The target was a protein of the polyketide cyclase/dehydrase/lipid transport family from Nevskiaceae. Its binding site was a largely hydrophobic surface, formed by an aromatic, proline-rich loop, the helical stretch following it and nearby strands.

Target sequence: MSRFAGLALALATTFAATTSQAVEIHSVDVQHDQARYRISMRVTLDAPAAATYAVFADLPRLREVNPAVREVRVLEALPNDARRVFTEVRACVSLYCRHLKQVQDMRFEPRGNGGRVRAQVLPERSDFRYGDANWDFRDCEGRTCLDFDAELEPAFWVPPLIGPWLIKRKLHEEAVETSKGLERLARAPSIVP

Starting sequence of the 63-residue minibinder: NFFDAMSRDEKIDTLENTIALAREAIEELEEEAEQGDDDAAKLAEAFKAELAQYEAMLEEVQQ

Predicted structure:
């Protein structure tokens, strides 16, 4: 029986270093201060902003966007177009896997030909003591300019030097993989609800 | 803190996993250092010191 304390949200798969083929990555910055991690990503996706926003807002499809997402379930509709959402992510490094669970209140704000999404972790129901994320899907001459900003604090032990290094690399990798998945699904035929 | 509150079995599992991850991280940093990244070389040495601490902790917990 294995009791595994997760160190990082990880998916140790592929990665093909030539990142500029479809998704244009302008910046991915990951920093931490003690136990608090921040990621800021600016990318351009080769798909219309309305389509990309629609893929993201169709929450069950997040499992298709990033395979690390194992479950997404809307628990409750909330006022002001918000939803309380459970997600489970399986993070593996080598043969070591951990299920990371979180409950987030997500607000969806369609805007013109795109939209914004804001999410806040409920710490008492999550493997994070803090979590706040913002996605801004804007039209960029027929493509999507995506601004992603997030801040999170794990509710589990993190080794002092190695842990932050692993977490920052995995946040970087997962953000890039999610961008690729969003683009792929947003370019598929008949994805507009 | 989180680690001190763990049971003996949880500590062993956590340390074994951390040691494995540390070894993979060090190997990656050493490859970068061989390509001329001096910052990776410095970080690899710091990670080796941390790894040695976890190896010693694992040995102690198992006794």
């Amino acid at each position: 029986m294995s009791r595994f304390a997760g160190l990082a949200l990880a998916l140790a798969t592929t990665f093909a270093a030539t990142t500029s083929q479809a998704v244009e990555i302008h910046s991915v910055d990951v920093q931490h201060d003690q136990a608090r991690y921040r990621i800021s990503m600016r990318v351009t996706l080769d798909a219309p902003a309305a389509a990309t926003y629609a893929v993201f807002a169709d929450l069950p499809r997040l499992r298709e966007v990033n395979p690390a997402v194992r479950e997404v379930r809307v628990l409750e509709a909330l006022p002001n177009d918000a939803r309380r959402v459970f997600t489970e992510v399986r993070a593996c490094v080598s043969l070591y896997c951990r299920h990371l669970k979180q409950v987030q209140d997500m607000r969806f704000e369609p805007r013109g030909n795109g939209g914004r999404v804001r999410a806040q972790v409920l710490p008492e129901r999550s493997d994070f003591r803090y979590g706040d994320a913002n996605w801004d899907f804007r039209d960029c001459e027929g493509r999507t300019c995506l601004d992603f900003d997030a801040e999170l604090e794990p509710a589990f032990w993190v080794p002092p030097l190695i842990g932050p290094w692993l977490i920052k690399r995995k946040l970087h990798e997962e953000a890039v993989e999610t961008s690729k998945g969003l683009e792929r699904l947003a370019r598929a035929p008949s994805i507009v609800p | 803190n989180f680690f001190d509150a763990m049971s003996r079995d949880e500590k062993i599992d956590t340390l074994e996993n951390t040691i494995a991850l540390a070894r993979e991280a060090i190997e990656e940093l050493e490859e970068e250092a061989e390509q001329g990244d001096d910052d990776a070389a410095k970080l690899a040495e710091a990670f080796k010191a941390e790894l040695a601490q976890y190896e010693a902790m694992l040995e102690e917990v198992q006794q």

All structures and binding outcomes here were computed predictions, and none was measured in an experiment.

In the starting model, the binder's N-terminal loop lay against target Phe156 and Trp157. Its first helix ran from target Trp157 toward Trp165 and Arg169, also reaching Val93, Ser94 and Tyr96, while its second helix covered target Pro159, Leu161 and Ile162. Each variant was built on and compared with the template, meaning the best design up to that point.

The first variant carried E50L in the second helix. Binder Glu50 had rested against target Leu161 and Ile162 and hydrogen-bonded to their backbone. After E50L, the predicted affinity was lower. Leu50 still touched both residues, but its side chain could not form hydrogen bonds. The extra hydrophobicity probably failed to compensate for leaving that backbone without a polar partner.

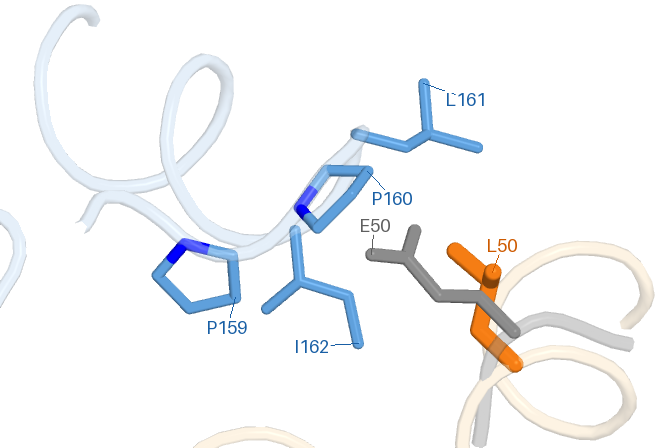
E50L is shown with the old side chain in gray, the new one in orange, and target Pro159, Pro160, Leu161 and Ile162 in blue. Dashes in these pictures mark polar contacts in a single prediction; only those that persist from model to model count as bonds in the text.

N17L replaced binder Asn17, a first-helix residue that only grazed target Tyr96. Predicted binding after this replacement was essentially unchanged, so it was not kept. Leu17 settled against target Tyr96 and Arg98, which suggested that more contact at this edge of the site was worth little.

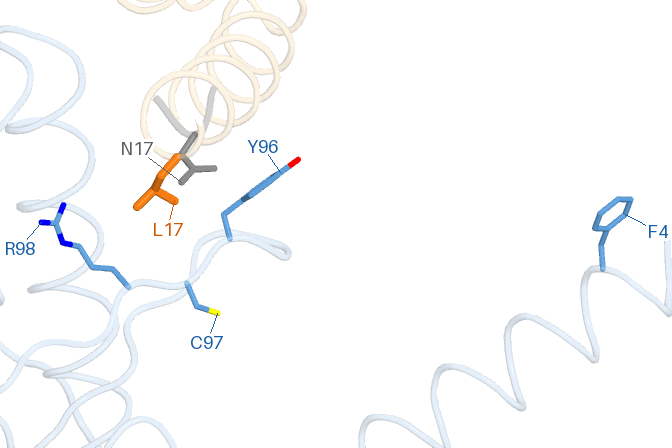
N17L is shown beside target Phe4, Tyr96, Cys97 and Arg98.

Another variant combined N17L with L29I, farther along the first helix. Binder Asn17 had brushed target Tyr96, and binder Leu29 had leaned on target Trp165. Versus the template, this variant was predicted to be about an equally good binder. Ile29 kept the tryptophan contact, as might be expected of a similar aliphatic side chain, while Leu17 only skimmed target Tyr96 and Arg98. Binder Ala25 took over from Leu21 against target Leu166. Neither replacement was retained.

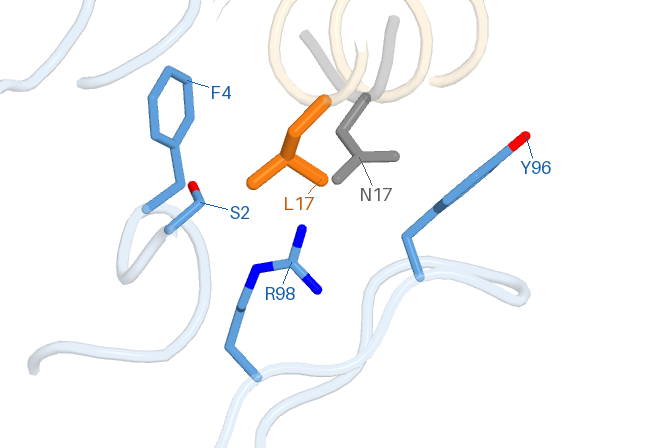
N17L is shown near target Ser2, Phe4, Tyr96 and Arg98.

E32K and F47I were tried together. Binder Glu32, in the first helix, had formed a salt bridge with target Arg169, and binder Phe47, in the second, had nestled against target Leu161, Ile162 and Trp165. The computed effect on affinity was detrimental. The binder shifted on the target, Lys32 found no lasting partner, and Ile47 hardly reached target Leu161 and Ile162. Either a positive charge near the arginine or the missing ring could have hurt, and this variant could not separate them.

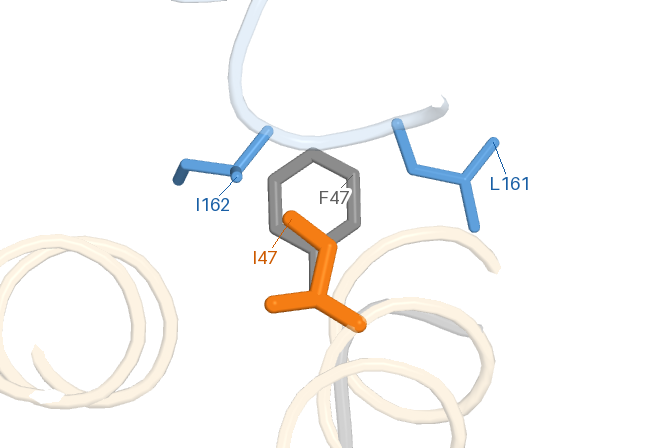
F47I is shown with target Leu161 and Ile162, the old binder superimposed on the new pose.

A22Y changed binder Ala22, whose methyl group projected from the first helix onto target Ile162. Taken alone, A22Y was expected to make the binder hold less tightly than the template. Tyr22 touched target Ile162 and hydrogen-bonded to its backbone, but binder Glu50 lost its hydrogen bonds to that stretch, and binder Thr18 parted from target Trp157. The rigid phenol may have displaced a better backbone partner.

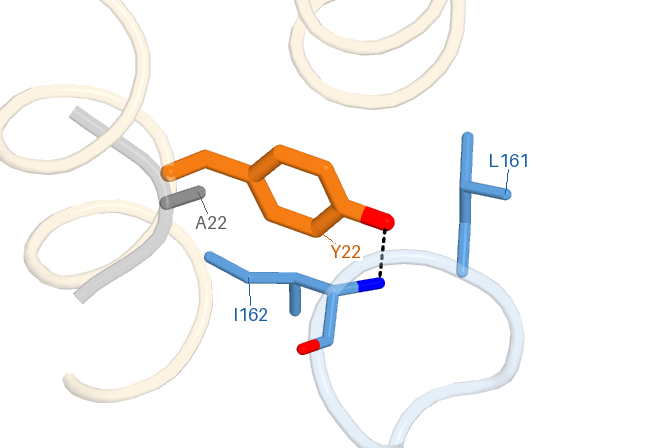
A22Y is shown next to target Leu161 and Ile162.

D13L and A22W were paired in the first helix, where binder Asp13 had no persistent target contact and binder Ala22 met target Ile162. The prediction for this pair was greatly reduced binding. The binder could not be placed with confidence, so there were no new contacts to interpret. An indole might have been too bulky beside target Ile162, although a contribution from D13L could not be excluded.

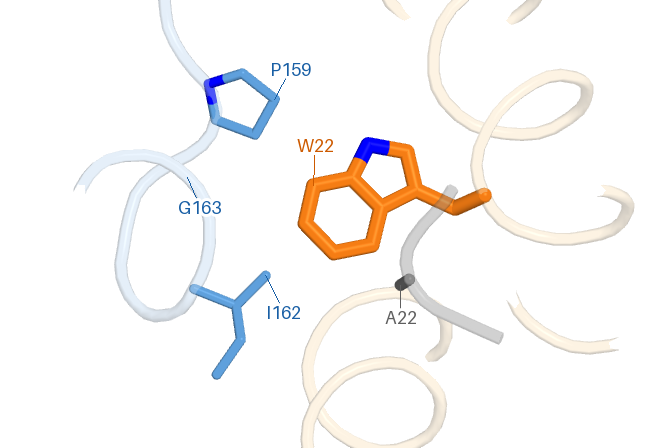
A22W is shown with target Pro159, Ile162 and Gly163.

F47Y and E50M altered neighboring turns of the second helix. Binder Phe47 had contacted target Leu161, Ile162 and Trp165, while binder Glu50 had hydrogen-bonded to the target backbone at Leu161 and Ile162. After these replacements, the predicted affinity was far lower, and no reliable binding arrangement emerged. Adding a hydroxyl to a hydrophobic patch and removing the backbone's carboxylate partner were both plausible causes, but neither was isolated.

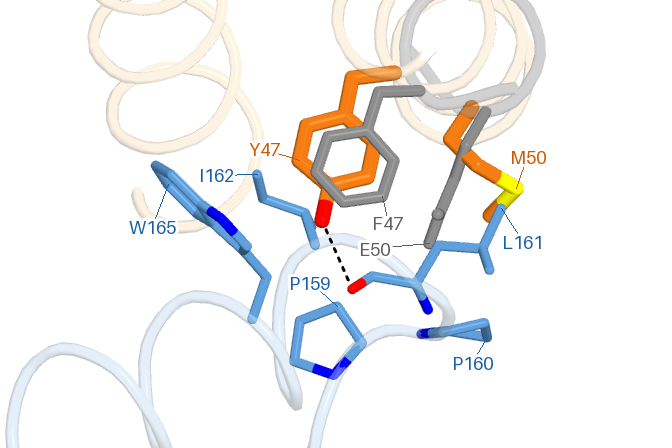
F47Y and E50M are shown with target Pro159, Pro160, Leu161, Ile162 and Trp165.

F47I was then tried by itself, changing the binder ring that lay against target Leu161, Ile162 and Trp165. Modelled binding after F47I was reduced. Ile47 made only glancing contact with target Leu161 and Ile162 and none with Trp165. Elsewhere, binder Thr18, Leu29 and Glu32 lost touch with target Trp157, Trp165 and Arg169, respectively. A short, branched side chain apparently could not span this patch, and it was harmful even without E32K.

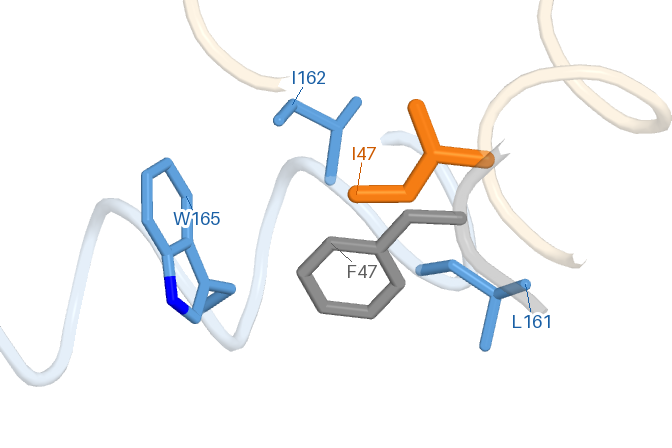
F47I is shown alongside target Leu161, Ile162 and Trp165.

F2V lay in the binder's N-terminal loop, where Phe2 had touched target Arg129, Ala155, Phe156 and Trp157. Against the template, the variant was predicted to bind about equally well, and it was not adopted. Val2 reached only target Phe156 and Trp157, implying that the ring's additional contacts contributed little.

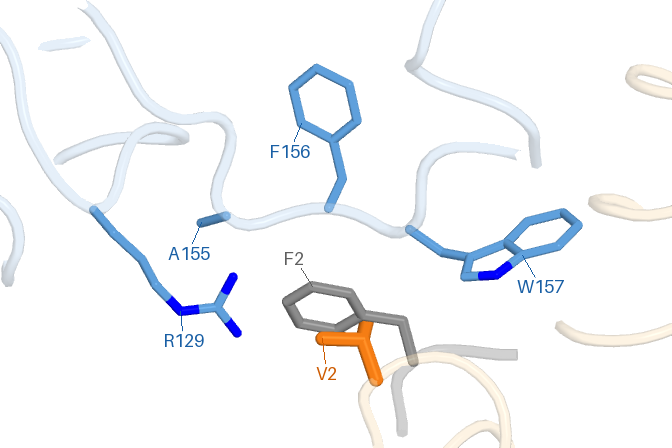
F2V is shown with target Arg129, Ala155, Phe156 and Trp157.

F47H put an imidazole in place of the binder's phenyl ring beside target Leu161, Ile162 and Trp165. The predicted effect on affinity was strongly detrimental. His47 still met target Leu161 and Ile162, but both it and binder Leu43 were out of contact with target Trp165. Aromaticity alone seemed insufficient, presumably because histidine was too small and polar for this surface.

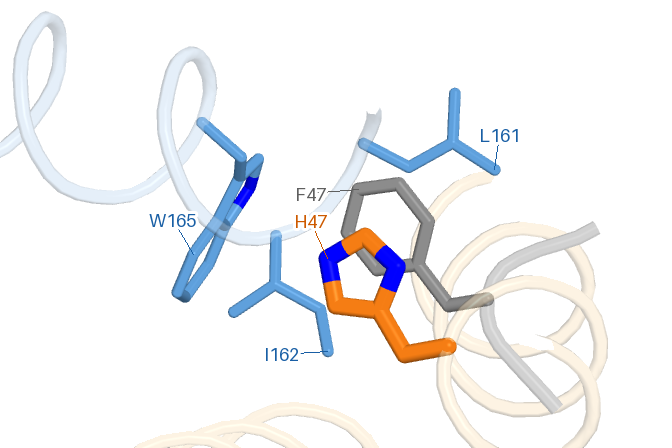
F47H is shown beside target Leu161, Ile162 and Trp165.

T18M replaced binder Thr18, which sat in the first helix against target Trp157 and Pro159. On its own, this replacement was expected to give looser binding than the template. Met18 kept the same partners, while binder Tyr54 lost contact with target Trp157. The longer side chain may have crowded its neighbor away from the tryptophan.

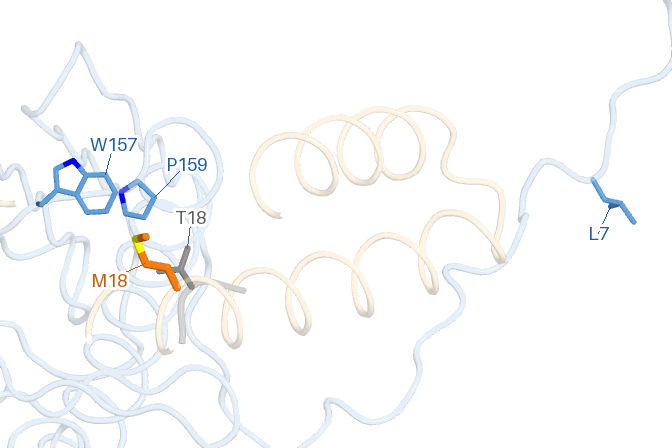
T18M is shown near target Leu7, Trp157 and Pro159.

F3Y added a hydroxyl to binder Phe3, a loop residue resting on target Trp157. The prediction was that it did next to nothing to binding, and the template stayed as it was. Tyr3 maintained the contact, probably because the ring was preserved. Farther away, binder Glu50 picked up target Pro160, and binder Glu32 lost its salt bridge to target Arg169.

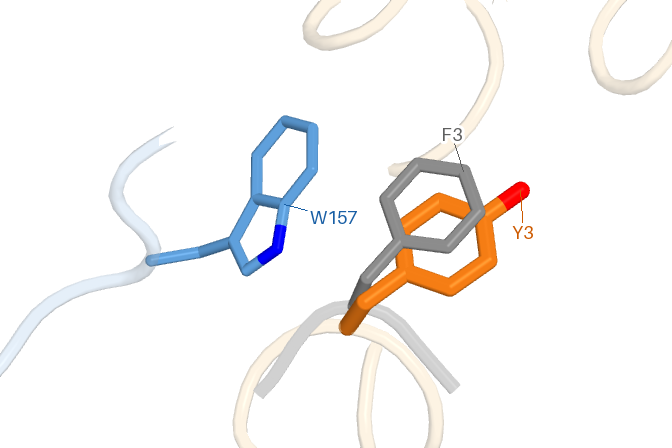
F3Y is shown next to target Trp157.

F2L and A22L came as a pair. Binder Phe2 had lain against target Arg129, Ala155, Phe156 and Trp157, and binder Ala22 against target Ile162. After these replacements, the predicted affinity was higher, and the variant became the template. Leu2 retained target Phe156 and Trp157, Leu22 met target Ile162, and binder Met6 came into contact with target Trp157 as binder Thr18 left it. Binder Glu32 lost its salt bridge. Binder Glu50 no longer pressed against target Ile162 but kept its backbone hydrogen bonds.

Leucine may have filled the space beside target Ile162 without competing for the backbone as tyrosine had. The changed contacts of the binder's loop could also have helped, so the credit belonged to the pair.

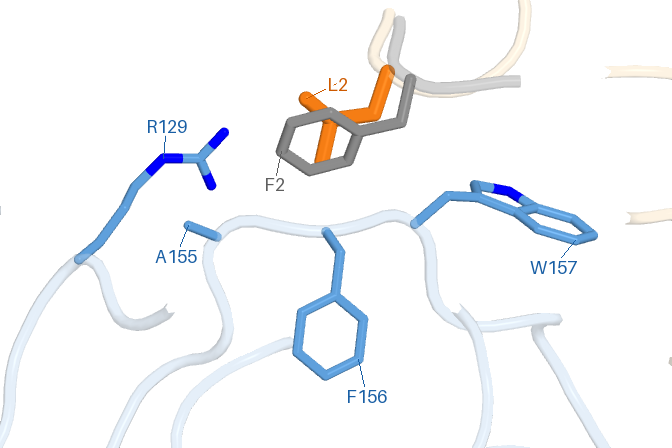
F2L is shown with target Arg129, Ala155, Phe156 and Trp157.

E59P was made on this template, near the end of the second helix, where binder Glu59 had no sustained contact with the target. Predicted binding after E59P improved, and the replacement was carried forward. Pro59 had no lasting target contact either, so the contacts did not explain the gain. Proline usually disrupts helices and might have reshaped the binder's C-terminal end, but that remained a guess.

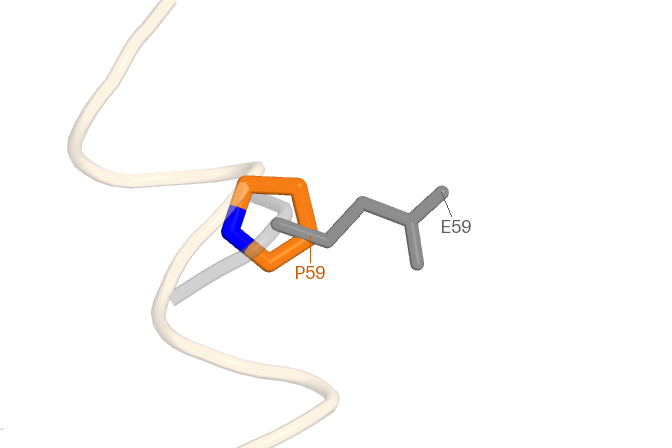
E59P is shown with no target residue close enough to be drawn.

F3L and Y54F were combined in another variant. Binder Phe3, in the loop, had touched target Trp157, and binder Tyr54, in the second helix, had covered target Trp157 and Pro159. Versus the template, this variant was computed to be a comparable binder, and it was not kept. Leu3 and Phe54 held the same partners, suggesting that hydrophobic coverage mattered more here than the ring of binder Phe3 or the hydroxyl of binder Tyr54.

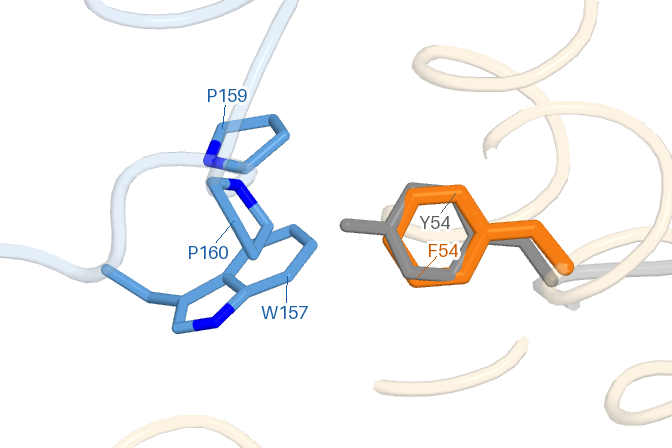
Y54F is shown beside target Trp157, Pro159 and Pro160.

The best design overall carried F2L, A22L and E59P. It was predicted to bind far better than the starting design, with a confidently modelled interface.

Final sequence: NLFDAMSRDEKIDTLENTIALLREAIEELEEEAEQGDDDAAKLAEAFKAELAQYEAMLPEVQQ

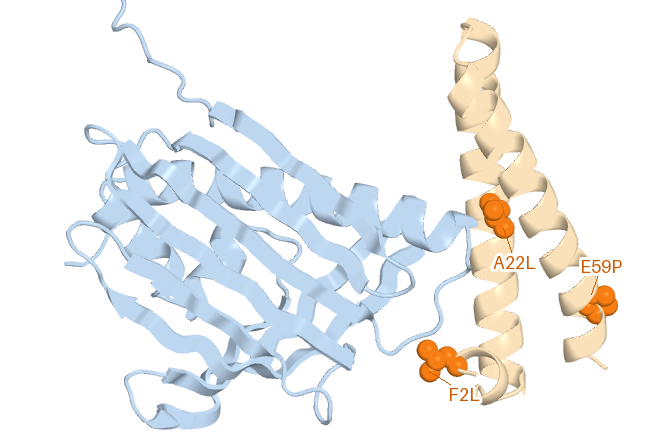
The whole final complex is shown with the target in pale blue, the binder in pale orange, and the F2L, A22L and E59P side chains as orange spheres.

For this target, the predictions favored a close hydrophobic fit around target Leu161, Ile162 and Trp165, with a polar partner for the adjacent backbone. That meant a large nonpolar ring at binder Phe47, a hydrogen-bond acceptor at Glu50 and a nonaromatic side chain at position 22, where leucine did well together with Leu2. Around target Trp157 and Pro159, binder positions 2, 3 and 54 tolerated other hydrophobic residues, while compact Thr18 was preferred to methionine. The best design also kept binder Leu21 against target Val93, Tyr96 and Leu166, binder Glu24 hydrogen-bonded to target Ser94, and binder Glu28 paired with target Arg169, although those positions were never varied. Away from the interface, binder Pro59 was favored for unclear reasons. The predictions argued against a smaller or more polar residue at binder position 47, a bulky aromatic at 22, and trading the hydrogen bonds of Glu50 for hydrophobic surface.